# Tuning a minibinder for a Flavobacterium lipid-binding hydrolase

The target is a lipid-binding hydrolase from Flavobacterium.

Target sequence: MTKLNIKKIIVALFAIATAVSCDNQGYDDYNPGSTPTQALNGEWFIDISDADGNVLAQHTLHKTYDTNDGDGTMYLSDRIGPGADDFSGYYLESKVQTNVPNFTFSANDVENAADGTRVTITNGKIIKGAGHSRTGVVTDSIYFEGEFDYDPGNKIIFAGHRRTGFNEDEF

Starting binder: SAARDFINFMKRMVDRIKERGMKRLDKETIFAIQDFAKKHGLSTVDAFQMMQTLRAAVRAPEVIEAEIDRLEAELNEQEANN

Here is the predicted structure of the unmutated complex.
């Protein structure tokens, strides 16, 4: 018989949550910066998946911006707005090392300022012209994998495209 | 049981959302979700699904409460039959 357990309850509630979802989280207007990591900086609409390829969330807003530490690092964050308590995805705000000429980034066991946990970011890359916006405009793609210290060995997949700033491309 | 603990936890979180008039999840609630998941050996995916459920409760608390009540009734029946 189908015994109800904690995971079945979580899944049942999640199914109802997705059925009542609508896209009413208005994100702030797009504001690109000018920084040493500028080529990697931006705002990104990211789909989040588990290791088996199941999509967990779509169109979550993430940002990359220079730390201003002068060391080639940038923040990778899904904080909804300046000073906000909430995040659009996995509660991520971490300093990543960049390789600007190669369009890559990573972090090994670093502080996650969103919640004080430790996170590892692997295989971070941006590919110019490899993404498409909501309306099909060519834009850059972004990809990275995250591993969070409270769930070691379980990689979460982040993949998406650079926000264009056009109204018709918003979600 | 872990299932009972979860039902009670989710009820408390929805009540908090309603009492505080939340428009978005606050840091206290986000940490409570993560702490609950850690305590019960739940995965990152489980914690994310809990967060998405409570994000939905910000917008439609009555819908989420109704489903919690339905699942609690099922759990009560299950426990009474064992």
């Amino acid at each position: 018989m189908t015994k109800l357990n904690i995971k079945k309850i979580i899944v049942a509630l999640f199914a109802i949550a997705t059925a009542v979802s609508c896209d009413n989280q208005g994100y702030d207007d797009y504001n690109p910066g000018s920084t040493p990591t500028q080529a990697l900086n931006g705002e990104w609409f990211i789909d989040i998946s588990d290791a088996d390829g199941n999509v967990l969330a779509q169109h979550t807003l993430h940002k990359t911006y220079d730390t201003n530490d002068g060391d080639g690092t940038m923040y990778l964050s899904d904080r909804i707005g300046p000073g906000a308590d909430d995040f659009s995805g996995y509660y991520l705000e971490s300093k990543v090392q960049t390789n600007v000429p190669n369009f890559t980034f990573s972090a090994n066991d670093v502080e996650n300022a969103a919640d004080g946990t430790r996170v590892t970011i692997t295989n971070g890359k941006i590919i110019k012209g490899a993404g498409h916006s909501r309306t099909g405009v060519v834009t850059d793609s972004i990809y990275f994998e995250g591993e969070f210290d409270y769930d070691p060995g379980n990689k979460i997949i982040f993949a998406g495209h650079r926000r264009t700033g056009f109204n018709e491309d918003e979600f | 049981s872990a299932a009972r603990d979860f039902i009670n936890f989710m009820k408390r979180m929805v009540d908090r959302i309603k009492e505080r008039g939340m428009k978005r999840l606050d840091k206290e609630t986000i940490f409570a979700i993560q702490d609950f998941a850690k305590k019960h050996g739940l995965s990152t995916v489980d914690a994310f699904q809990m967060m998405q459920t409570l994000r939905a409760a910000v917008r439609a608390p009555e819908v989420i409460e109704a489903e919690i009540d339905r699942l609690e009734a099922e759990l009560n029946e299950q426990e009474a039959n064992n």

The structures and binding effects described here, however plausible, are computed predictions rather than measurements.

## 1. Q49E, T53K, R55L and L71I

In the starting binder, our first parent, Q49, T53 and L71 lie along a greasy target helix, covering I10, A12, L13 and F14. Binder R55 forms a salt bridge with target D86 and a hydrogen bond to the F87 backbone.

Against the target, this variant is predicted to perform worse than the parent, which stays. It has no reliable bound position. New charges beside nonpolar residues and the removal of a salt bridge are both plausible causes.

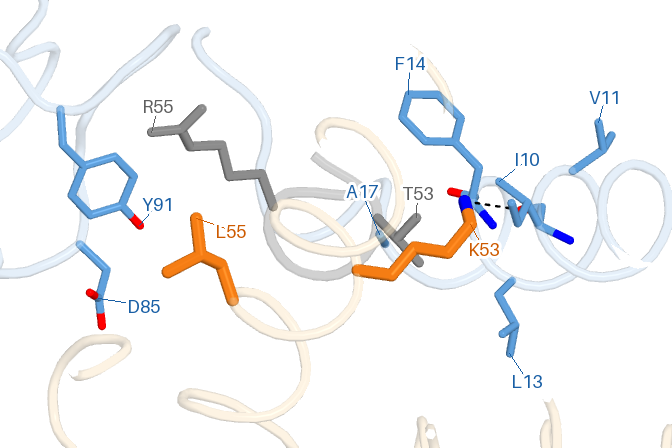
T53K and R55L near target L13, F14 and Y91, with old side chains gray, new ones orange and target residues blue. Throughout, dashed lines are the polar contacts of just the one model drawn; the discussion ignores those that don't recur across predictions.

## 2. D46F and R59K

Binder D46 rests against target I10 and pairs with the charge of K7. Binder R59 only grazes target V20, S21 and C22.

After these changes, the binder shows a large gain in predicted affinity and becomes the parent. F46 lies against target K7 and I10, while K59 meets target D85. The binder also shifts, and its R24 hydrogen-bonds to the target backbone at A113 and A114. A larger side chain at 46 may cover the helix better, but neither change can take sole credit.

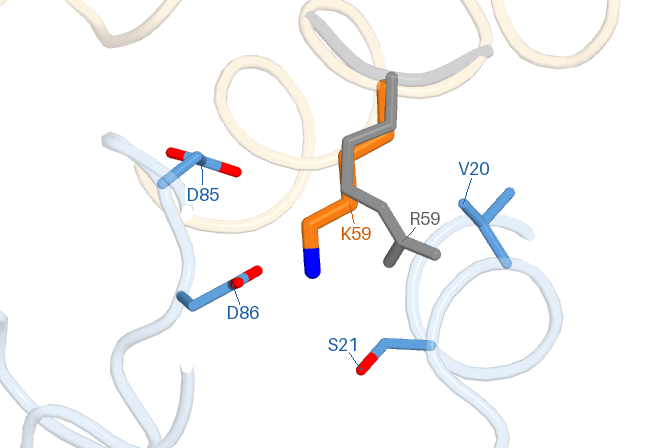
R59K near target V20, S21, D85 and D86, with the old binder overlaid on the new pose.

## 3. Q34L and Q49M

Binder Q34 sits against target Y150 and D151, and binder Q49 against target F14.

Here's the takeaway: predicted binding deteriorates, so both glutamines stay. L34 keeps the same neighbors, and M49 extends its reach to target I10 and V11. The contacts don't explain the loss, a reminder that touching more nonpolar surface is no guarantee of improvement.

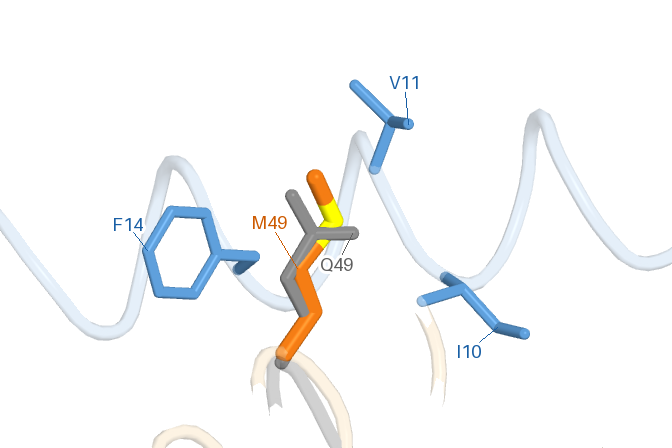
Q49M beside target I10, V11 and F14.

## 4. F31Y and F46E

Binder F31 leans on target D149 and Y150, while binder F46 covers target K7 and I10.

Introducing this pair is expected to leave binding about the same, and the parent is retained. Y31 adds a hydrogen bond to target D149. E46 touches both of the old partners and forms a salt bridge with target K7. Glutamate may be an adequate substitute for the ring, or the two changes may offset each other.

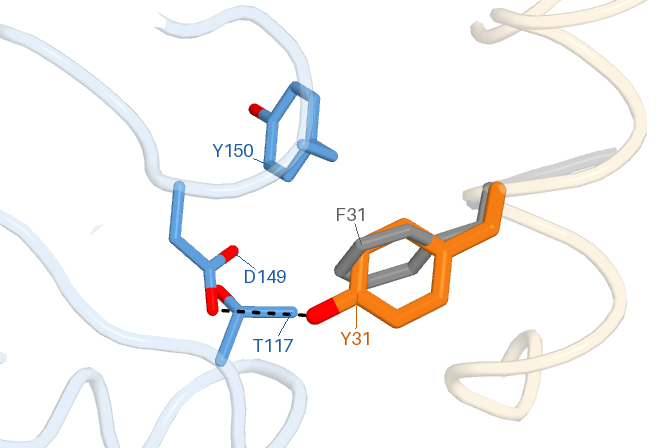
F31Y beside target T117, D149 and Y150.

## 5. F48M, V58A, A60L and L75H

Binder F48 nestles against target L56 and Y90, and A60 against target V20. Binder V58 and L75 merely brush target D85 and L4, respectively.

In the predictions, this set seems to hurt binding badly, and it is dropped. M48 keeps target Y90 but loses L56, A58 has no lasting contact, and L60 and H75 keep their neighbors. Losing the aromatic ring at 48 is a reasonable suspect, though it is not tested alone.

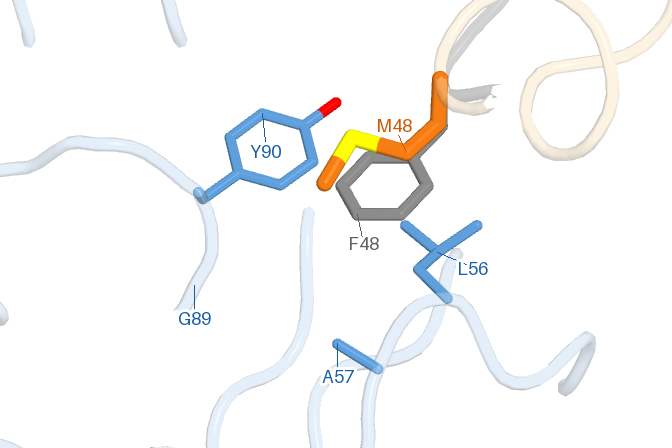
F48M among target L56, A57, G89 and Y90.

## 6. K23A, L25Q, L42S and F46V

Binder K23 skims target A84 and D85, and L25 skims target D115. Binder L42 and F46 both press on target K7 and I10, with L42 also reaching target I6.

With these changes present, the binder's modelled hold loosens sharply, so the parent stands. No dependable complex emerges. Serine and valine are smaller than the residues they replace and may leave the target's isoleucines poorly covered.

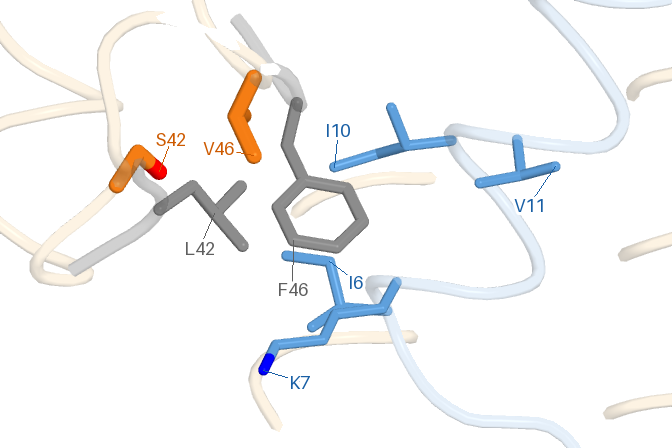
L42S and F46V beside target I6, K7, I10 and V11.

## 7. I7F, L25R, K27F and L42F

Binder I7 touches target I9, and L42 touches target I6, K7 and I10. Binder K27 lies along target G116 and T117, hydrogen-bonding to the G116 backbone, while binder L25 just reaches target D115.

This variant is predicted to perform far worse than the parent and is set aside. Its placement is too uncertain to read contacts from. Three new rings may crowd the interface, and phenylalanine cannot supply lysine's side-chain hydrogen bond.

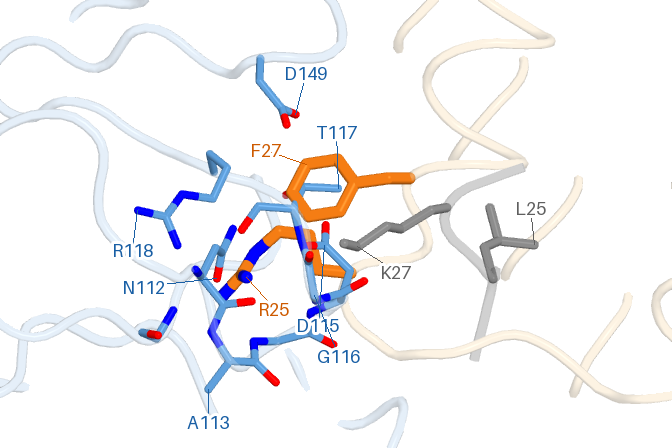
L25R and K27F near target D115, G116 and T117, with the variant overlaid on the parent's pose.

## 8. R24F and R55W

Binder R24 contacts target A84 and hydrogen-bonds to the backbone of A113 and A114. Binder R55 rests on target Y91 and forms a salt bridge with D115.

After both swaps, the binder shows a large loss in predicted affinity, and the arginines stay. The variant finds no convincing way to dock. These target loops offer backbone oxygens and an acidic side chain, which probably suit flexible, positive hydrogen-bond donors better than bulky rings.

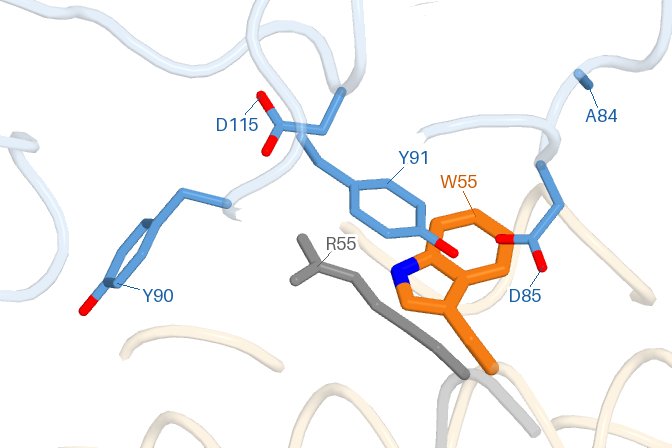
R55W near target Y90, Y91 and D115, with the variant overlaid on the parent's pose.

## 9. Q34F and Q52I

Binder Q34 borders target Y150 and D151, while binder Q52 touches target F14.

The takeaway here is that predicted binding improves, making this variant the parent. F34 keeps the same partners, and I52 adds target F87 and S88. Binder T44 also gains a hydrogen bond to target D151. A ring at 34 may suit target Y150 in a way leucine does not, although I52 could contribute too.

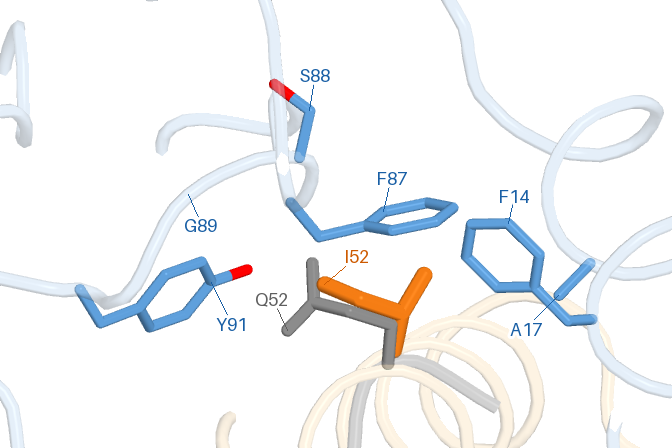
Q52I among target F14, F87 and S88.

## 10. A3E and F48I

Binder A3 touches target N5, and binder F48 now spans target L56, G89 and Y90.

Introducing these changes is expected to lower binding, so neither is kept. E3 adds contacts with target I6 and I9, including a hydrogen bond to the I6 backbone, but I48 retains only target Y90. As with methionine, the likely cost is giving up the broad, flat ring at 48, though A3E may share the blame.

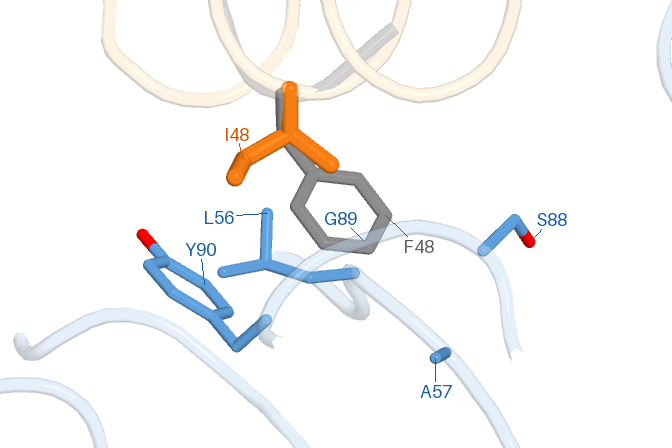
F48I near target L56, G89 and Y90.

## 11. F34Y, I52Q, K59R and Q78E

Binder F34 meets target Y150 and D151, and I52 meets target F14, F87 and S88. Binder K59 has only glancing contacts, including target D85. Binder Q78 lies against target K3 and L4 and hydrogen-bonds to the L4 backbone.

With all four changes present, the binder's predicted hold tightens, and this becomes the parent. R59 forms a salt bridge with target D85, Y34 and E78 preserve the earlier contacts, and Q52 touches only target F14. The salt bridge is a plausible contributor, and isoleucine's extra contacts look dispensable in this combination.

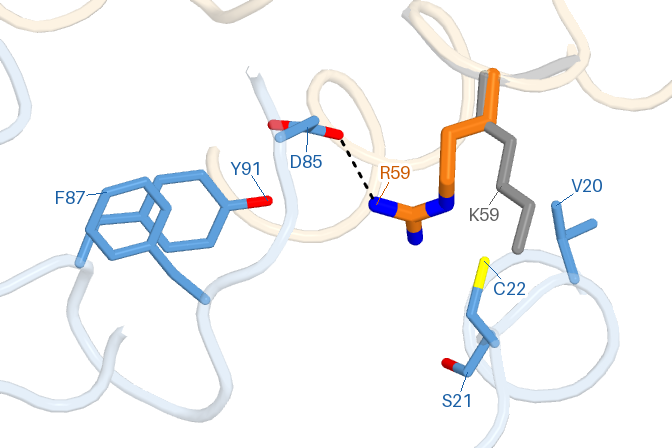
K59R near target V20, C22, D85 and F87.

## 12. T44W, Q49S, M50L and A56M

All four positions lie in the binder's third helix. T44 hydrogen-bonds to target D151, Q49 touches target F14, M50 touches target I10, and A56 fits against target A17 and V20.

This combination seems to hurt computed binding severely and is discarded. Without a trustworthy bound structure, the cause is uncertain. Tryptophan and methionine may be too large for sites that small residues occupy in the parent.

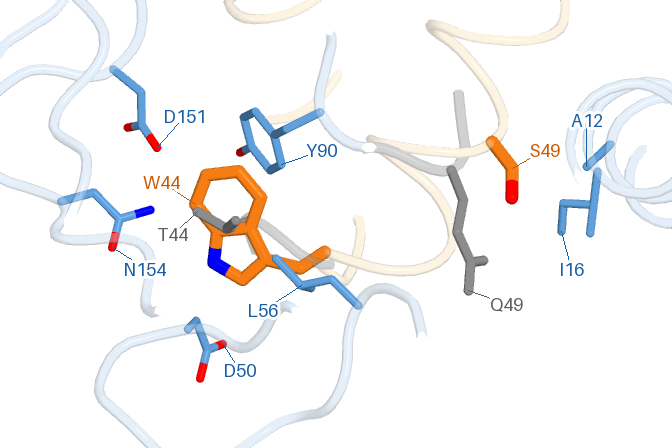
T44W and Q49S, with target residues including L56, Y90, D151 and N154.

## 13. A2S, F31K, T44K and R59K

Binder A2 grazes target I6, and F31 rests on target D149 and Y150. Binder T44 and R59 make polar links to target D151 and D85, respectively.

Against the target, this variant is predicted to do far worse, so the parent remains. S2 settles against target I6, and K44 gains a salt bridge with target D151. However, K31 hardly reaches target Y150, and K59 loses the bridge to target D85 while hydrogen-bonding to target N24. Those losses may outweigh the new charge pair.

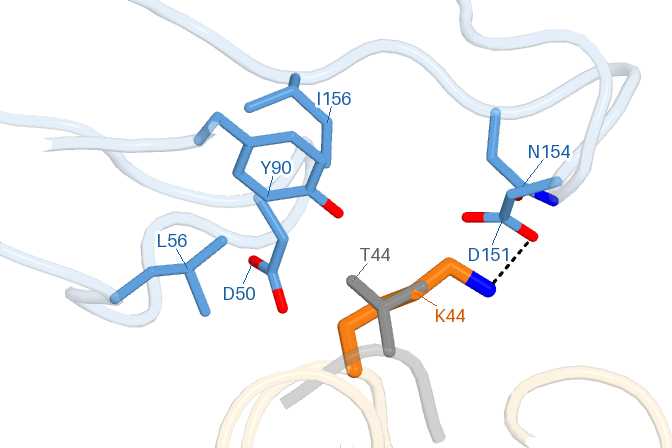
T44K near target D50, D151 and N154.

## 14. K23R and E78R

Binder K23 sits at the fringe of target A84 and D85. Binder E78 contacts target K3 and L4, with a hydrogen bond to the L4 backbone.

After these changes, predicted affinity is on par with the parent, which is kept. R23 leans on target A84, while R78 keeps target L4 but loses K3 and the hydrogen bond. Tolerance of a charge reversal suggests that position 78 is permissive, unless R23 compensates.

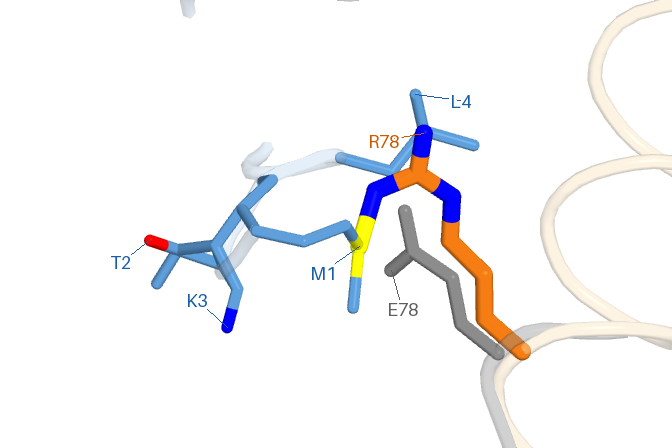
E78R beside target M1, T2, K3 and L4.

## 15. F6W, A56I, I64V and E78L

Binder F6 covers target I6, I9, I10 and L13. Binder A56 and I64 share target A17, with A56 also touching target V20, and binder E78 holds target K3 and L4.

The takeaway is that predicted binding holds roughly steady, and the parent carries on. The binder shifts, leaving W6, V64 and L78 without stable contacts and I56 just brushing target A17. The contacts don't explain why so much can be lost at so little apparent cost.

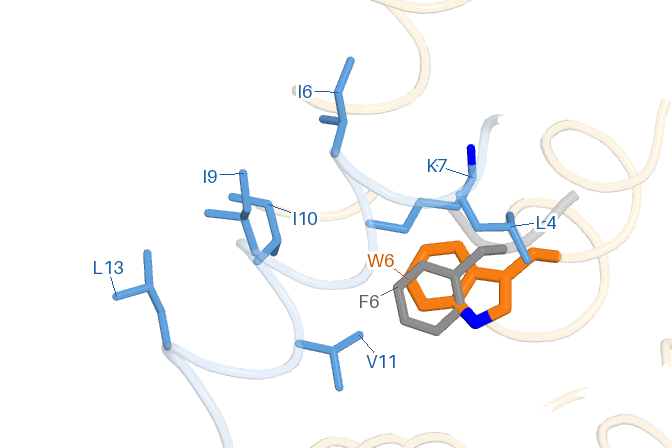
F6W with target I6, I9, I10 and L13.

## 16. F48I and R59T

Binder F48 sits against target L56 and Y90, and binder R59 pairs with target D85.

Introducing both changes is expected to lower binding greatly, so the parent is unchanged. I48 still touches target L56 and Y90 and adds G89, but T59 has no steady partner, and binder R24 loses several contacts. The missing salt bridge may matter, and isoleucine may reach the ring's neighbors without matching its fit.

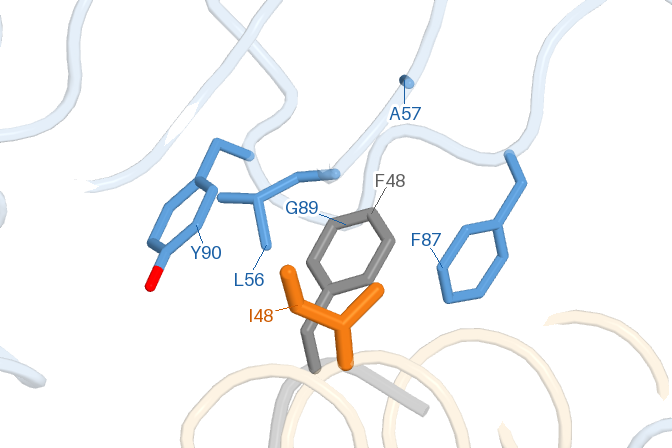
F48I among target L56, F87, G89 and Y90.

## The resulting design

The best design is variant 11, predicted to bind far better than the start. With positions 52 and 59 back at their original residues, its net changes are Q34Y, D46F and Q78E.

Final binder: SAARDFINFMKRMVDRIKERGMKRLDKETIFAIYDFAKKHGLSTVFAFQMMQTLRAAVRAPEVIEAEIDRLEAELNEEEANN

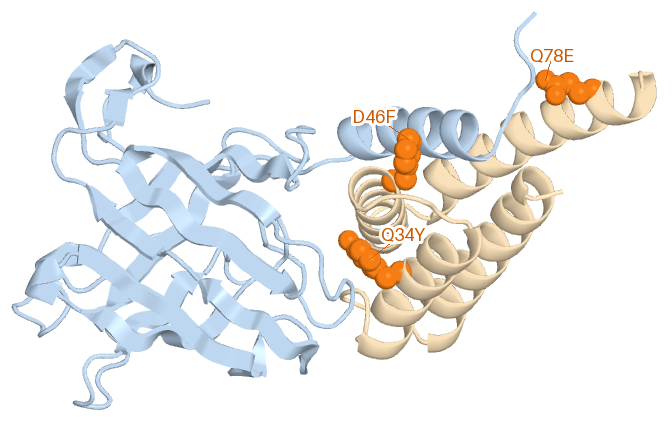
The final complex, with the target pale blue, the binder pale orange and side chains that differ from the start as orange spheres.

## What this target wants

The predictions favor a largely nonpolar surface along the target helix from I6 to V20, supplied by binder F6, I7, M10, L42, F46, M50, A56 and L71. Because every variant combines changes, single-position preferences are inferences. At binder position 46, phenylalanine accompanies the largest gain, though glutamate is tolerated alongside Y31. Positions 6 and 78 also appear to have some latitude.

Against the target's loops, the predictions favor aromatic binder residues at 31 and 34, beside target Y150, and phenylalanine at 48, beside target L56 and Y90. They also favor binder arginines at 24 and 55 for backbone hydrogen bonds, arginine at 59 for target D85, and a small polar threonine at 44 for target D151.

They argue against replacing the binder's rings at 31 and 48 with nonaromatic residues, making 24 and 55 hydrophobic, enlarging 44, moving far from leucine's size at 42, or adding charges at 49 and 53, which face the greasy target helix.